A glutamate on a surface loop, flanked by further acidic residues and a few tyrosines and histidines, marked the site addressed on this target, a MafI family immunity protein from an unclassified Pseudomonas. The binder was a nanobody (VHH).

Target sequence: MHHRNKDLRADFIEVLDEVSTLMSMAYEQLGPVPEDHALAQAGLENGREAVLDYVDHNEASLAFEHLLYMIDEPPLVISKKCRVVLARIATTLEMPFNE

Starting nanobody: QVQLVESGGGPVEAGGSLRLSCAASGRTSIILAMAWFRQAPGKEREFLSVLRGVRGTVSIADSVKGRFTMSRDPAKITVYLQMNGLKPEDTAVYYCAAARRPRGRYYIEPEDFDDWGQGTQVTVSS

This is the structural model for those sequences.
Amino acid sequence: MHHRNKDLRADFIEVLDEVSTLMSMAYEQLGPVPEDHALAQAGLENGREAVLDYVDHNEASLAFEHLLYMIDEPPLVISKKCRVVLARIATTLEMPFNE
Amino acid sequence: QVQLVESGGGPVEAGGSLRLSCAASGRTSIILAMAWFRQAPGKEREFLSVLRGVRGTVSIADSVKGRFTMSRDPAKITVYLQMNGLKPEDTAVYYCAAARRPRGRYYIEPEDFDDWGQGTQVTVSS
């Protein structure tokens, strides 16, 4: 499983690179964040750190759930390439993903 | 996994002020929110305030709004509760809590928090 863990982490990083860029852009565009706005939710702006911490602690299922949360809540519009990598992560983890 | 240590409690005269601190350690990268609760003898835990996200969005319970404020040290995972105009009914054990999983937009129920400190006693004399 050593190669699978390295490949899995790389897949998470590939998705996080796009997601983090889109997230940063969303916060910059909004400016001050109203208390009841979707972007006031925790774990969005700095979610990359949390996702990688989960991956690095052998909690990849939680990492995937958090990553989907980051994508769905703003929401973010991710590329087709990114969606393919997400589907690969889901398959590796035996978790549902149908987008 | 996440350890929380409260400090700053103690006796105080009515009308006085206290500043509580809560320092987080361990796997702090997965902390999504930190909150203050209190529990007076014979009562259930009462939500006081929560701080969320990197920008430090704060929500404060109506019962203490205007008297209590919550803040964070931007350099460390440490949150503070500034309590002004203290009254005897503020006498309670004050708890710090941390959430590690998304719970929607608000974290106000004890069930929303995964880690708890042991509490610090605040006693307000009349």

Nothing was measured: the structures were predicted, and every effect on binding was a computed judgment of the modelled interface. Numbering runs sequentially along each chain, without an antibody scheme.

At the start, that glutamate, target Glu45, formed a salt bridge with Arg55 in the binder's CDR2 loop. CDR1 lay against the target helix carrying Asp53 and Tyr54, and CDR3 reached target Asp36, Gln41 and Tyr69. Each design was built on, and compared with, the best so far, called the reference.

## Design 1: R27P+V54Y

Binder Arg27 (CDR1) had formed salt bridges with target Asp53 and Glu59 and leaned on His57; binder Val54 (CDR2) had rested against target Glu45 and Asn46. Per the calculation, R27P+V54Y appeared to compromise binding severely, and the starting design remained the reference. No reliable pose emerged. Proline removed a well-paired charge and tyrosine added bulk, so either could have been responsible.

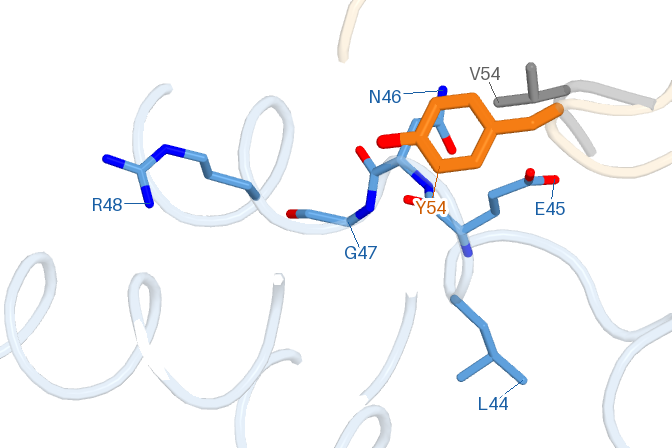
V54Y overlaid on the earlier pose near target Glu45 and Asn46, with the old side chain gray, the new one orange and target residues blue. In every panel, a dashed line is a polar contact in that particular model; the description keeps to bonds found in a majority of the models.

## Design 2: L32P+R55L

Binder Leu32 (CDR1) had touched target His66, and binder Arg55 had lain against target Tyr27 and Val33 while pairing with Glu45. It seemed that L32P+R55L, placed in the reference, was highly unfavorable to predicted binding. The binder could not be positioned with confidence. Proline may have distorted CDR1, and leucine could not supply the salt bridge.

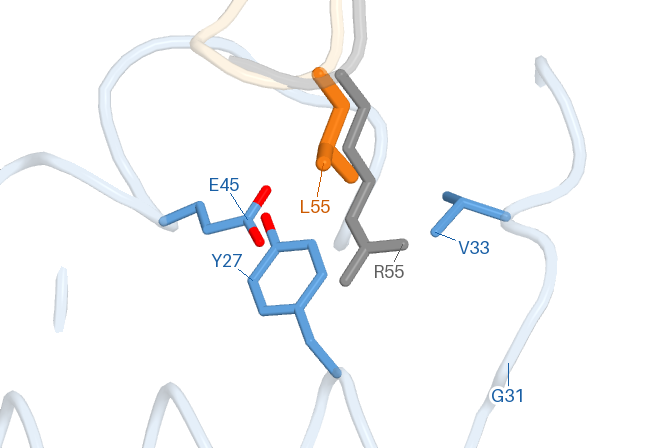
R55L overlaid on the earlier pose beside target Tyr27, Val33 and Glu45.

## Design 3: V54K+V58T

In CDR2, binder Val54 had contacted target Glu45 and Asn46, while binder Val58 had grazed target Glu35. The V54K+V58T variant was a keeper, predicted to bind better, and became the reference.

Lys54 retained valine's contacts and added a backbone hydrogen bond with target Glu45 and a salt bridge to Glu49; binder Thr58 stayed peripheral. Among other adjustments, binder Leu32 gained a backbone hydrogen bond with target Asn46, and binder Ser29 lost its hydrogen bond to target Asp53. A positive charge amid acidic residues was the likeliest benefit, though neither replacement was tested alone.

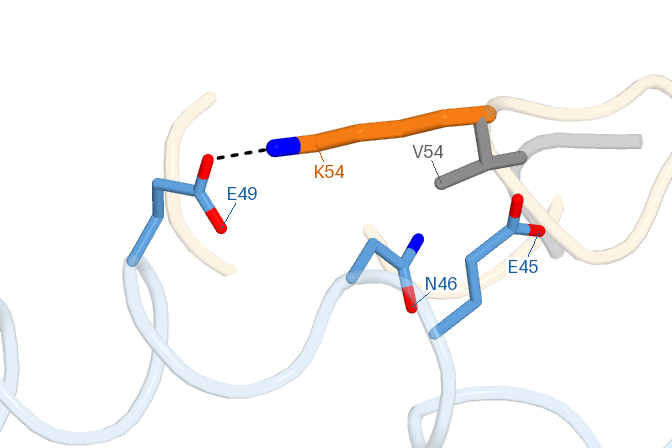
V54K with target Glu45, Asn46 and Glu49.

## Design 4: L32T+R100G

Binder Leu32 had nestled against target Ala42, Gly43 and His66, besides bonding to Asn46; binder Arg100 (CDR3) had shared a backbone hydrogen bond with target Tyr54. The model suggested that L32T+R100G left affinity far lower than before, and it offered no dependable pose. Threonine may have covered leucine's patch poorly, or glycine may have loosened CDR3.

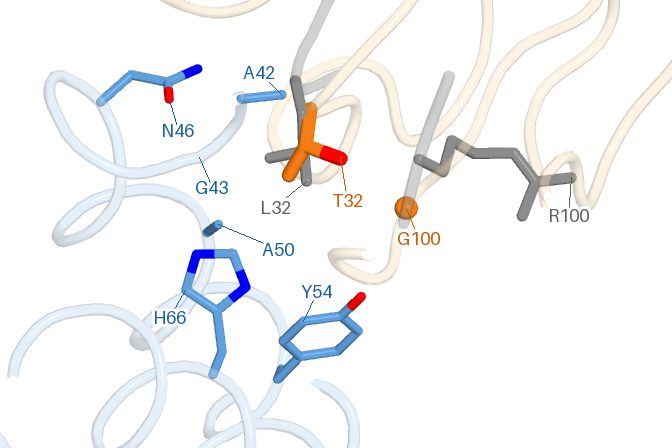
L32T+R100G with target Ala42, Gly43, Asn46, Tyr54 and His66.

## Design 5: R105K+D114E

In the reference, neither Arg105 nor Asp114 of the binder's CDR3 had held a persistent target contact. Seemingly, the R105K+D114E variant's predicted affinity was higher than the reference's, and both replacements were carried forward. Lys105 settled against target Asp36 and Gln41, binder Glu114 remained unengaged, and binder Leu32 lost its bond to target Asn46. Lysine may have fitted this loop better while preserving the charge, but its share of the gain was not isolated.

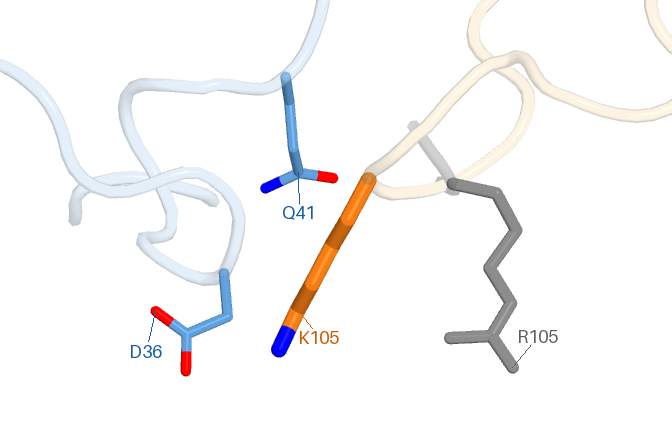
R105K with target Asp36 and Gln41.

## Design 6: R27A+G104R

Binder Arg27 had engaged target Asp53, His57 and Glu59, whereas binder Gly104 (CDR3) had only brushed target Gln41. By the prediction, R27A+G104R appeared to weaken binding greatly. No convincing complex formed. Alanine could not maintain the salt bridges, and a long side chain in place of glycine may have disturbed CDR3.

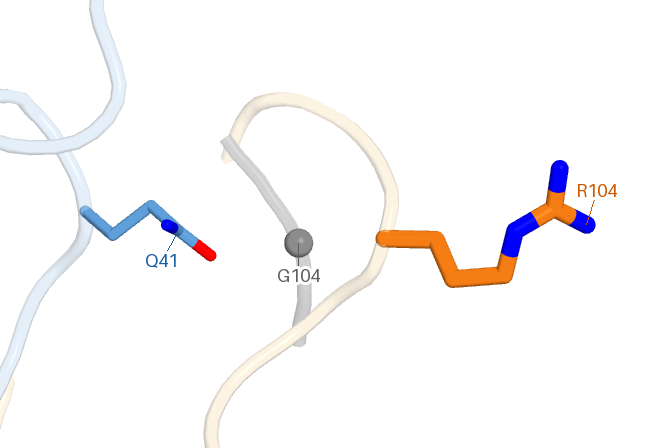
G104R superimposed on the earlier pose near target Gln41.

## Design 7: S29D+L32F

In CDR1, binder Ser29 had sat against target Asp53, and binder Leu32 against target Ala42, Gly43 and His66. Introduced into the reference, S29D+L32F seemed strongly unfavorable to computed binding. The pose was left uncertain. Two aspartates side by side would tend to repel, and phenylalanine may have been too bulky for leucine's place.

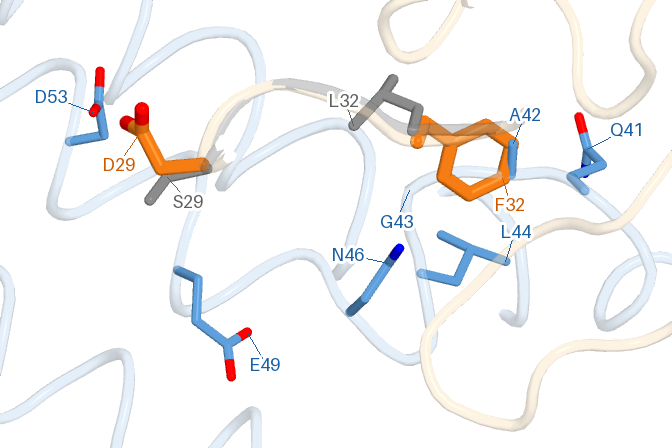
S29D+L32F overlaid on the earlier pose with target Ala42, Gly43, Glu49 and Asp53.

## Design 8: K54V+Y107F

Binder Lys54 had made its backbone hydrogen bond with target Glu45 and its salt bridge with Glu49; binder Tyr107 (CDR3) had rested on target Ala42. The K54V+Y107F variant was one to drop, predicted to bind far worse.

The pose shifted, leaving Val54 against target Asn46 and binder Phe107 without a lasting partner. CDR1 also lost packing against target Asp53 and Gly43. Removing lysine's polar contacts was a plausible cause, consistent with design 3, although phenylalanine may have contributed.

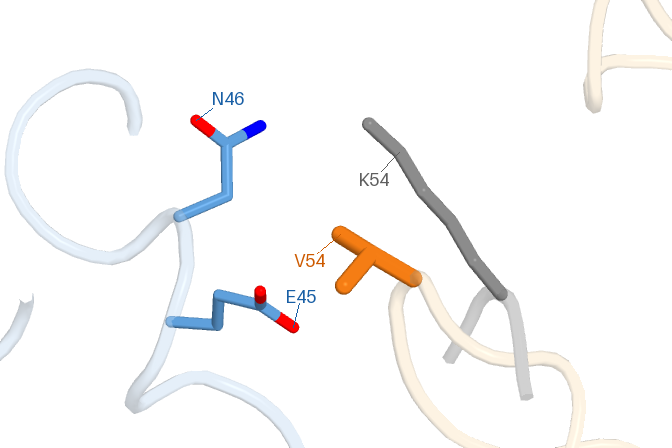
K54V near target Glu45 and Asn46, with the old binder overlaid on the new pose.

## Design 9: A33F+G104N

Binder Ala33 (CDR1) and Gly104 had made only glancing contact with target Ala42 and Gln41, respectively. The model suggested that A33F+G104N left affinity much reduced. With no trustworthy pose to inspect, one could only infer that one or both positions lacked room for a larger residue.

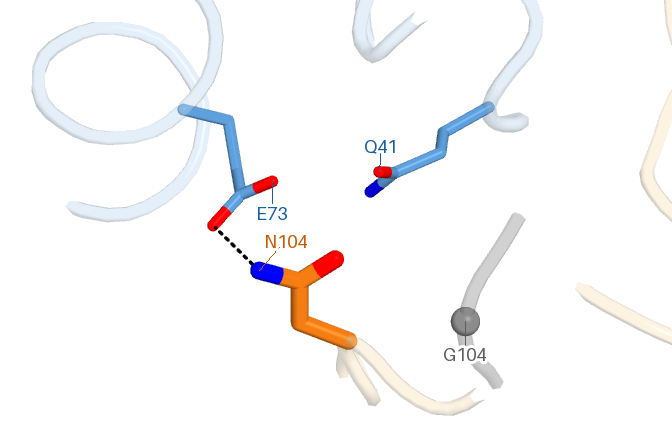
G104N with target Gln41 and Glu73.

## Design 10: S59M+P102S

Binder Ser59 (CDR2) had hydrogen-bonded to target Glu35, and binder Pro102 (CDR3) had lain against target Tyr69. Compared with the reference, the S59M+P102S variant's computed affinity was seemingly far lower. Met59 scarcely reached target Glu35, while binder Ser102 still met target Tyr69. The lost hydrogen bond may have mattered, as may proline's rigidity and its nonpolar ring, which suits an aromatic neighbor.

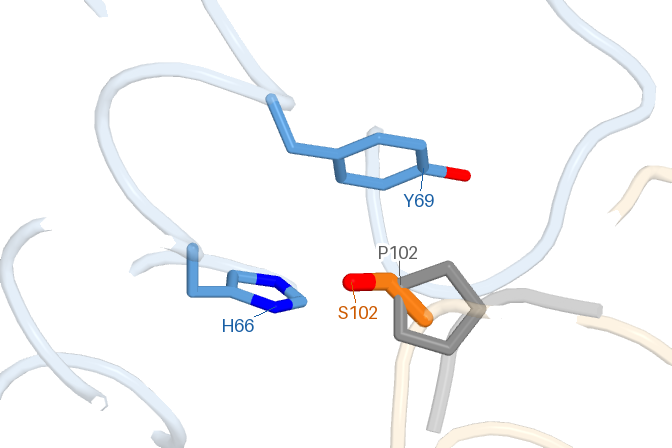
P102S with target His66 and Tyr69.

## Design 11: G53L+T58R

In CDR2, binder Gly53 had skimmed target Glu45 and Asn46, and binder Thr58 had just reached target Glu35. Per the calculation, G53L+T58R appeared to compromise binding heavily. The binder found no well-defined placement. Leucine may have crowded the loop or strained its backbone, though the arginine could not be ruled out.

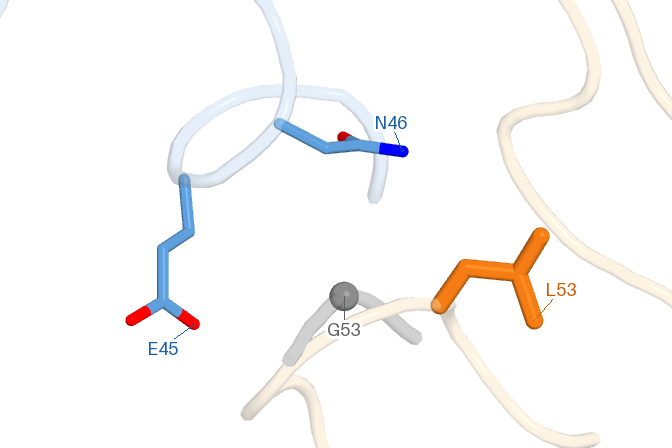
G53L with target Glu45 and Asn46.

## Design 12: R27V+K105S

Binder Arg27 had bridged target Asp53 and Glu59 alongside His57, and binder Lys105 had touched target Asp36 and Gln41. It seemed that R27V+K105S was very unfavorable to modelled binding. No credible pose resulted, perhaps because positive charge had been stripped from beside acidic partners. Every replacement of Arg27 had now fared badly, although always in company with another change.

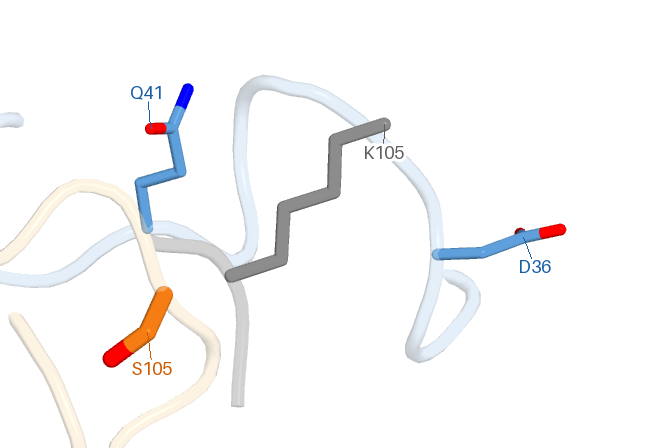
K105S superimposed on the earlier pose near target Asp36 and Gln41.

## Design 13: G56R+G104M

Binder Gly56 (CDR2) had formed a backbone hydrogen bond with target Glu45, and binder Gly104 had lightly touched target Gln41. The G56R+G104M variant was a discard, expected to bind much worse. Neither new residue kept a stable target contact. Glycine allows backbone shapes that other residues resist, and one or both loops may have depended on that freedom.

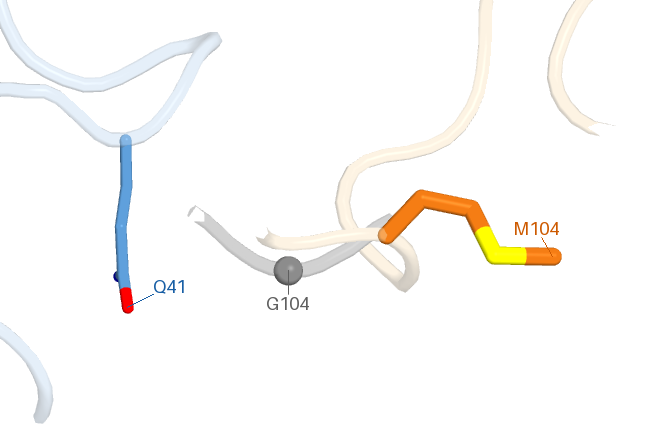
G104M with target Gln41.

## Design 14: L32E+K54W

Binder Leu32 had covered target Ala42, Gly43 and His66, and binder Lys54 had bonded with target Glu45 and Glu49. The model suggested that L32E+K54W left affinity lower than before, so the reference stood.

In a shifted pose, Glu32 touched target Ala42 and hydrogen-bonded to the Gly43 backbone but left His66. Binder Trp54 lay on target Glu45 and kept the backbone bond, without the Glu49 salt bridge. Binder Arg103 gained a salt bridge to target Glu65, while CDR1 lost packing on target Asp53. The new contacts apparently did not repay those surrendered.

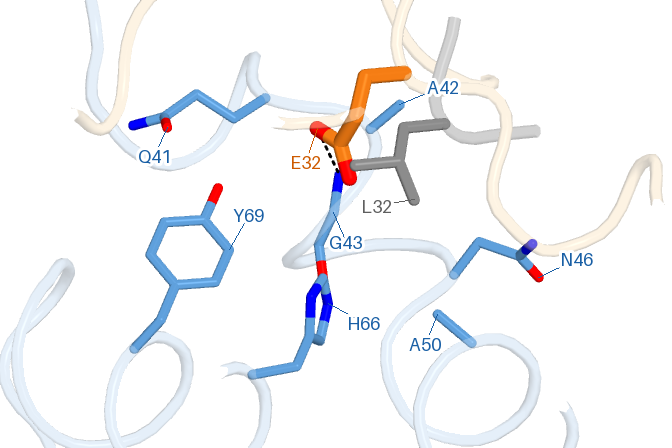
L32E with target Ala42, Gly43, Asn46 and His66.

## Design 15: E111D

Binder Glu111 (CDR3) had made no sustained contact with the target. Seemingly, the E111D variant's predicted affinity was about the same as the reference's, and the replacement was not retained. Asp111 was equally unengaged, so shortening the side chain while keeping its charge probably changed little.

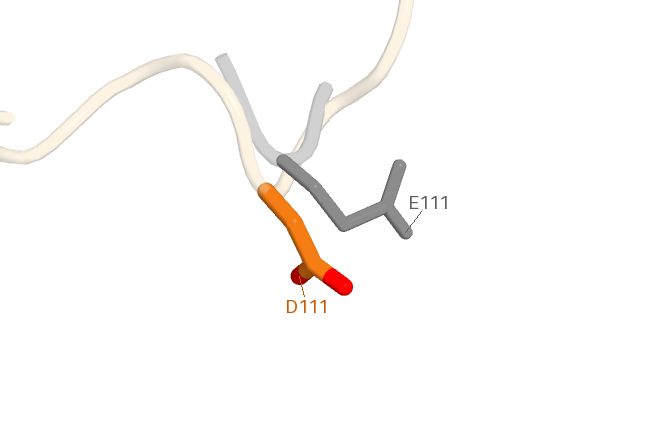
E111D, with no target residue near enough to be drawn.

## Design 16: Y107L

Binder Tyr107 had rested against target Ala42. By the prediction, Y107L appeared to boost binding, and it entered the reference. Leu107 only grazed target Ala42, but binder Leu32 regained its backbone hydrogen bond with target Asn46. Removing the aromatic ring may have let CDR1 settle more closely, which phenylalanine in design 8 would not have achieved.

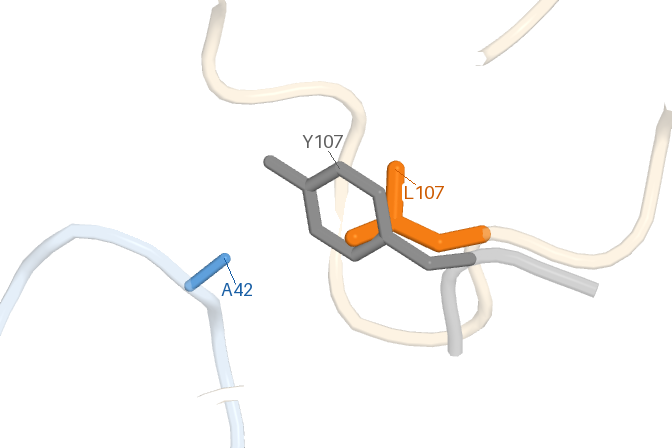
Y107L with target Ala42.

## Design 17: T57G+S59R

In CDR2, binder Thr57 had leaned on target Ala40, and binder Ser59 by now had only faint contact with target Glu35. Placed in the reference, T57G+S59R seemed favorable to predicted binding, and both replacements were kept.

Arg59 lay against target Glu35 and formed a salt bridge with it, while binder Gly57 had no regular partner. Binder Ile30 lost packing on target Ala50, as did binder Lys54 on target Glu45 and Asn46. The charge pair, unavailable to methionine in design 10, probably outweighed these losses, though glycine's contribution was not separated.

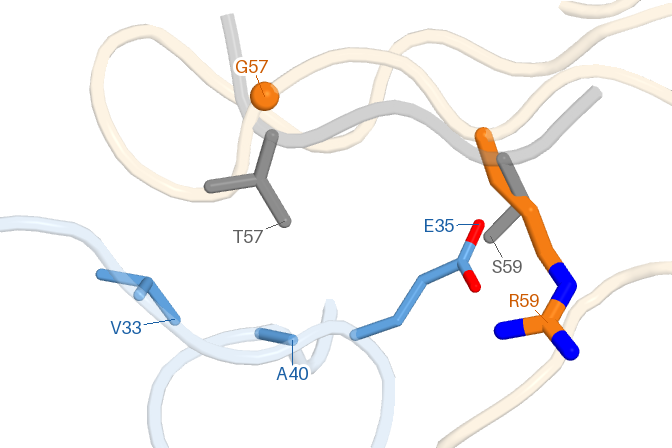
T57G+S59R with target Val33, Glu35 and Ala40.

## Design 18: R55Y

Binder Arg55 had pressed against target Tyr27 and Glu45, holding the latter by both a backbone hydrogen bond and a salt bridge. The R55Y variant was one to drop, predicted to bind worse. Tyr55 preserved the packing and the backbone bond, and binder Ile30 regained target Ala50, but the salt bridge was gone. This pointed to charge as the valuable feature that tyrosine lacked.

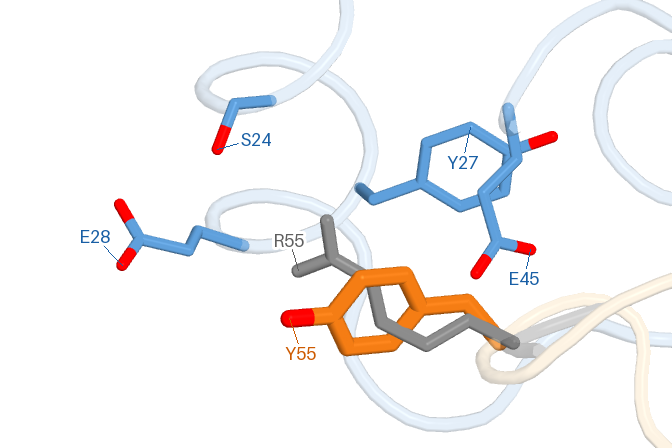
R55Y with target Ser24, Tyr27, Glu28 and Glu45.

## The resulting nanobody

Design 17 was the best overall, carrying V54K+T57G+V58T+S59R+R105K+Y107L+D114E. Its predicted binding was far better than the starting design's, and its interface was modelled with confidence.

Final sequence: QVQLVESGGGPVEAGGSLRLSCAASGRTSIILAMAWFRQAPGKEREFLSVLRGKRGGTRIADSVKGRFTMSRDPAKITVYLQMNGLKPEDTAVYYCAAARRPRGKYLIEPEDFEDWGQGTQVTVSS

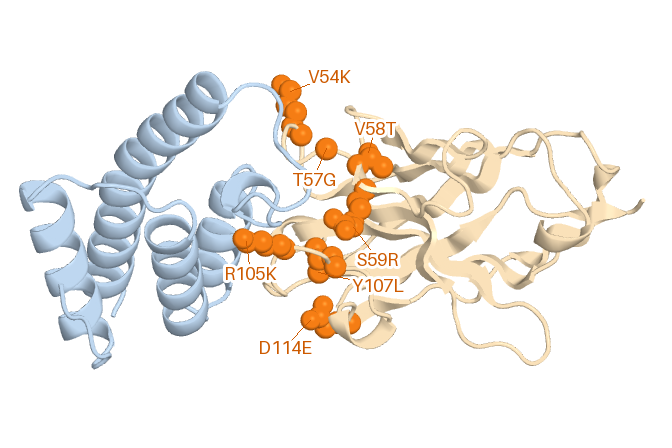
The whole final complex, with the target pale blue, the binder pale orange and side chains that differ from the start as orange spheres.

## What the predictions favored

The predictions favored positive side chains placed next to the target's acidic groups: binder Arg27 at target Asp53 and Glu59, binder Arg55 at target Glu45, and binder Arg59 at target Glu35. Only Arg55 was probed by a single replacement. Lysines at binder positions 54 and 105 also accompanied gains. In the final model, the first kept its backbone bond with target Glu45 but no longer paired with Glu49, and the second touched target Gln41 and bonded to the Asp36 backbone.

Medium-sized nonpolar residues completed the interface, with binder Ile30 on target Asp53 and Tyr54, binder Leu32 on target Ala42, Gly43 and His66, and binder Pro102 on target His66 and Tyr69. At binder position 107, leucine was preferred to tyrosine.

On the binder, the predictions argued against removing the charge at 27, 54 or 55, replacing Leu32 or Pro102, placing an acid at 29, and enlarging Ala33, Gly53, Gly56 or Gly104. Most of those warnings rested on paired replacements. Extra positive charge alone was not enough: the only added arginine that accompanied a predicted gain was the one that found an acidic partner.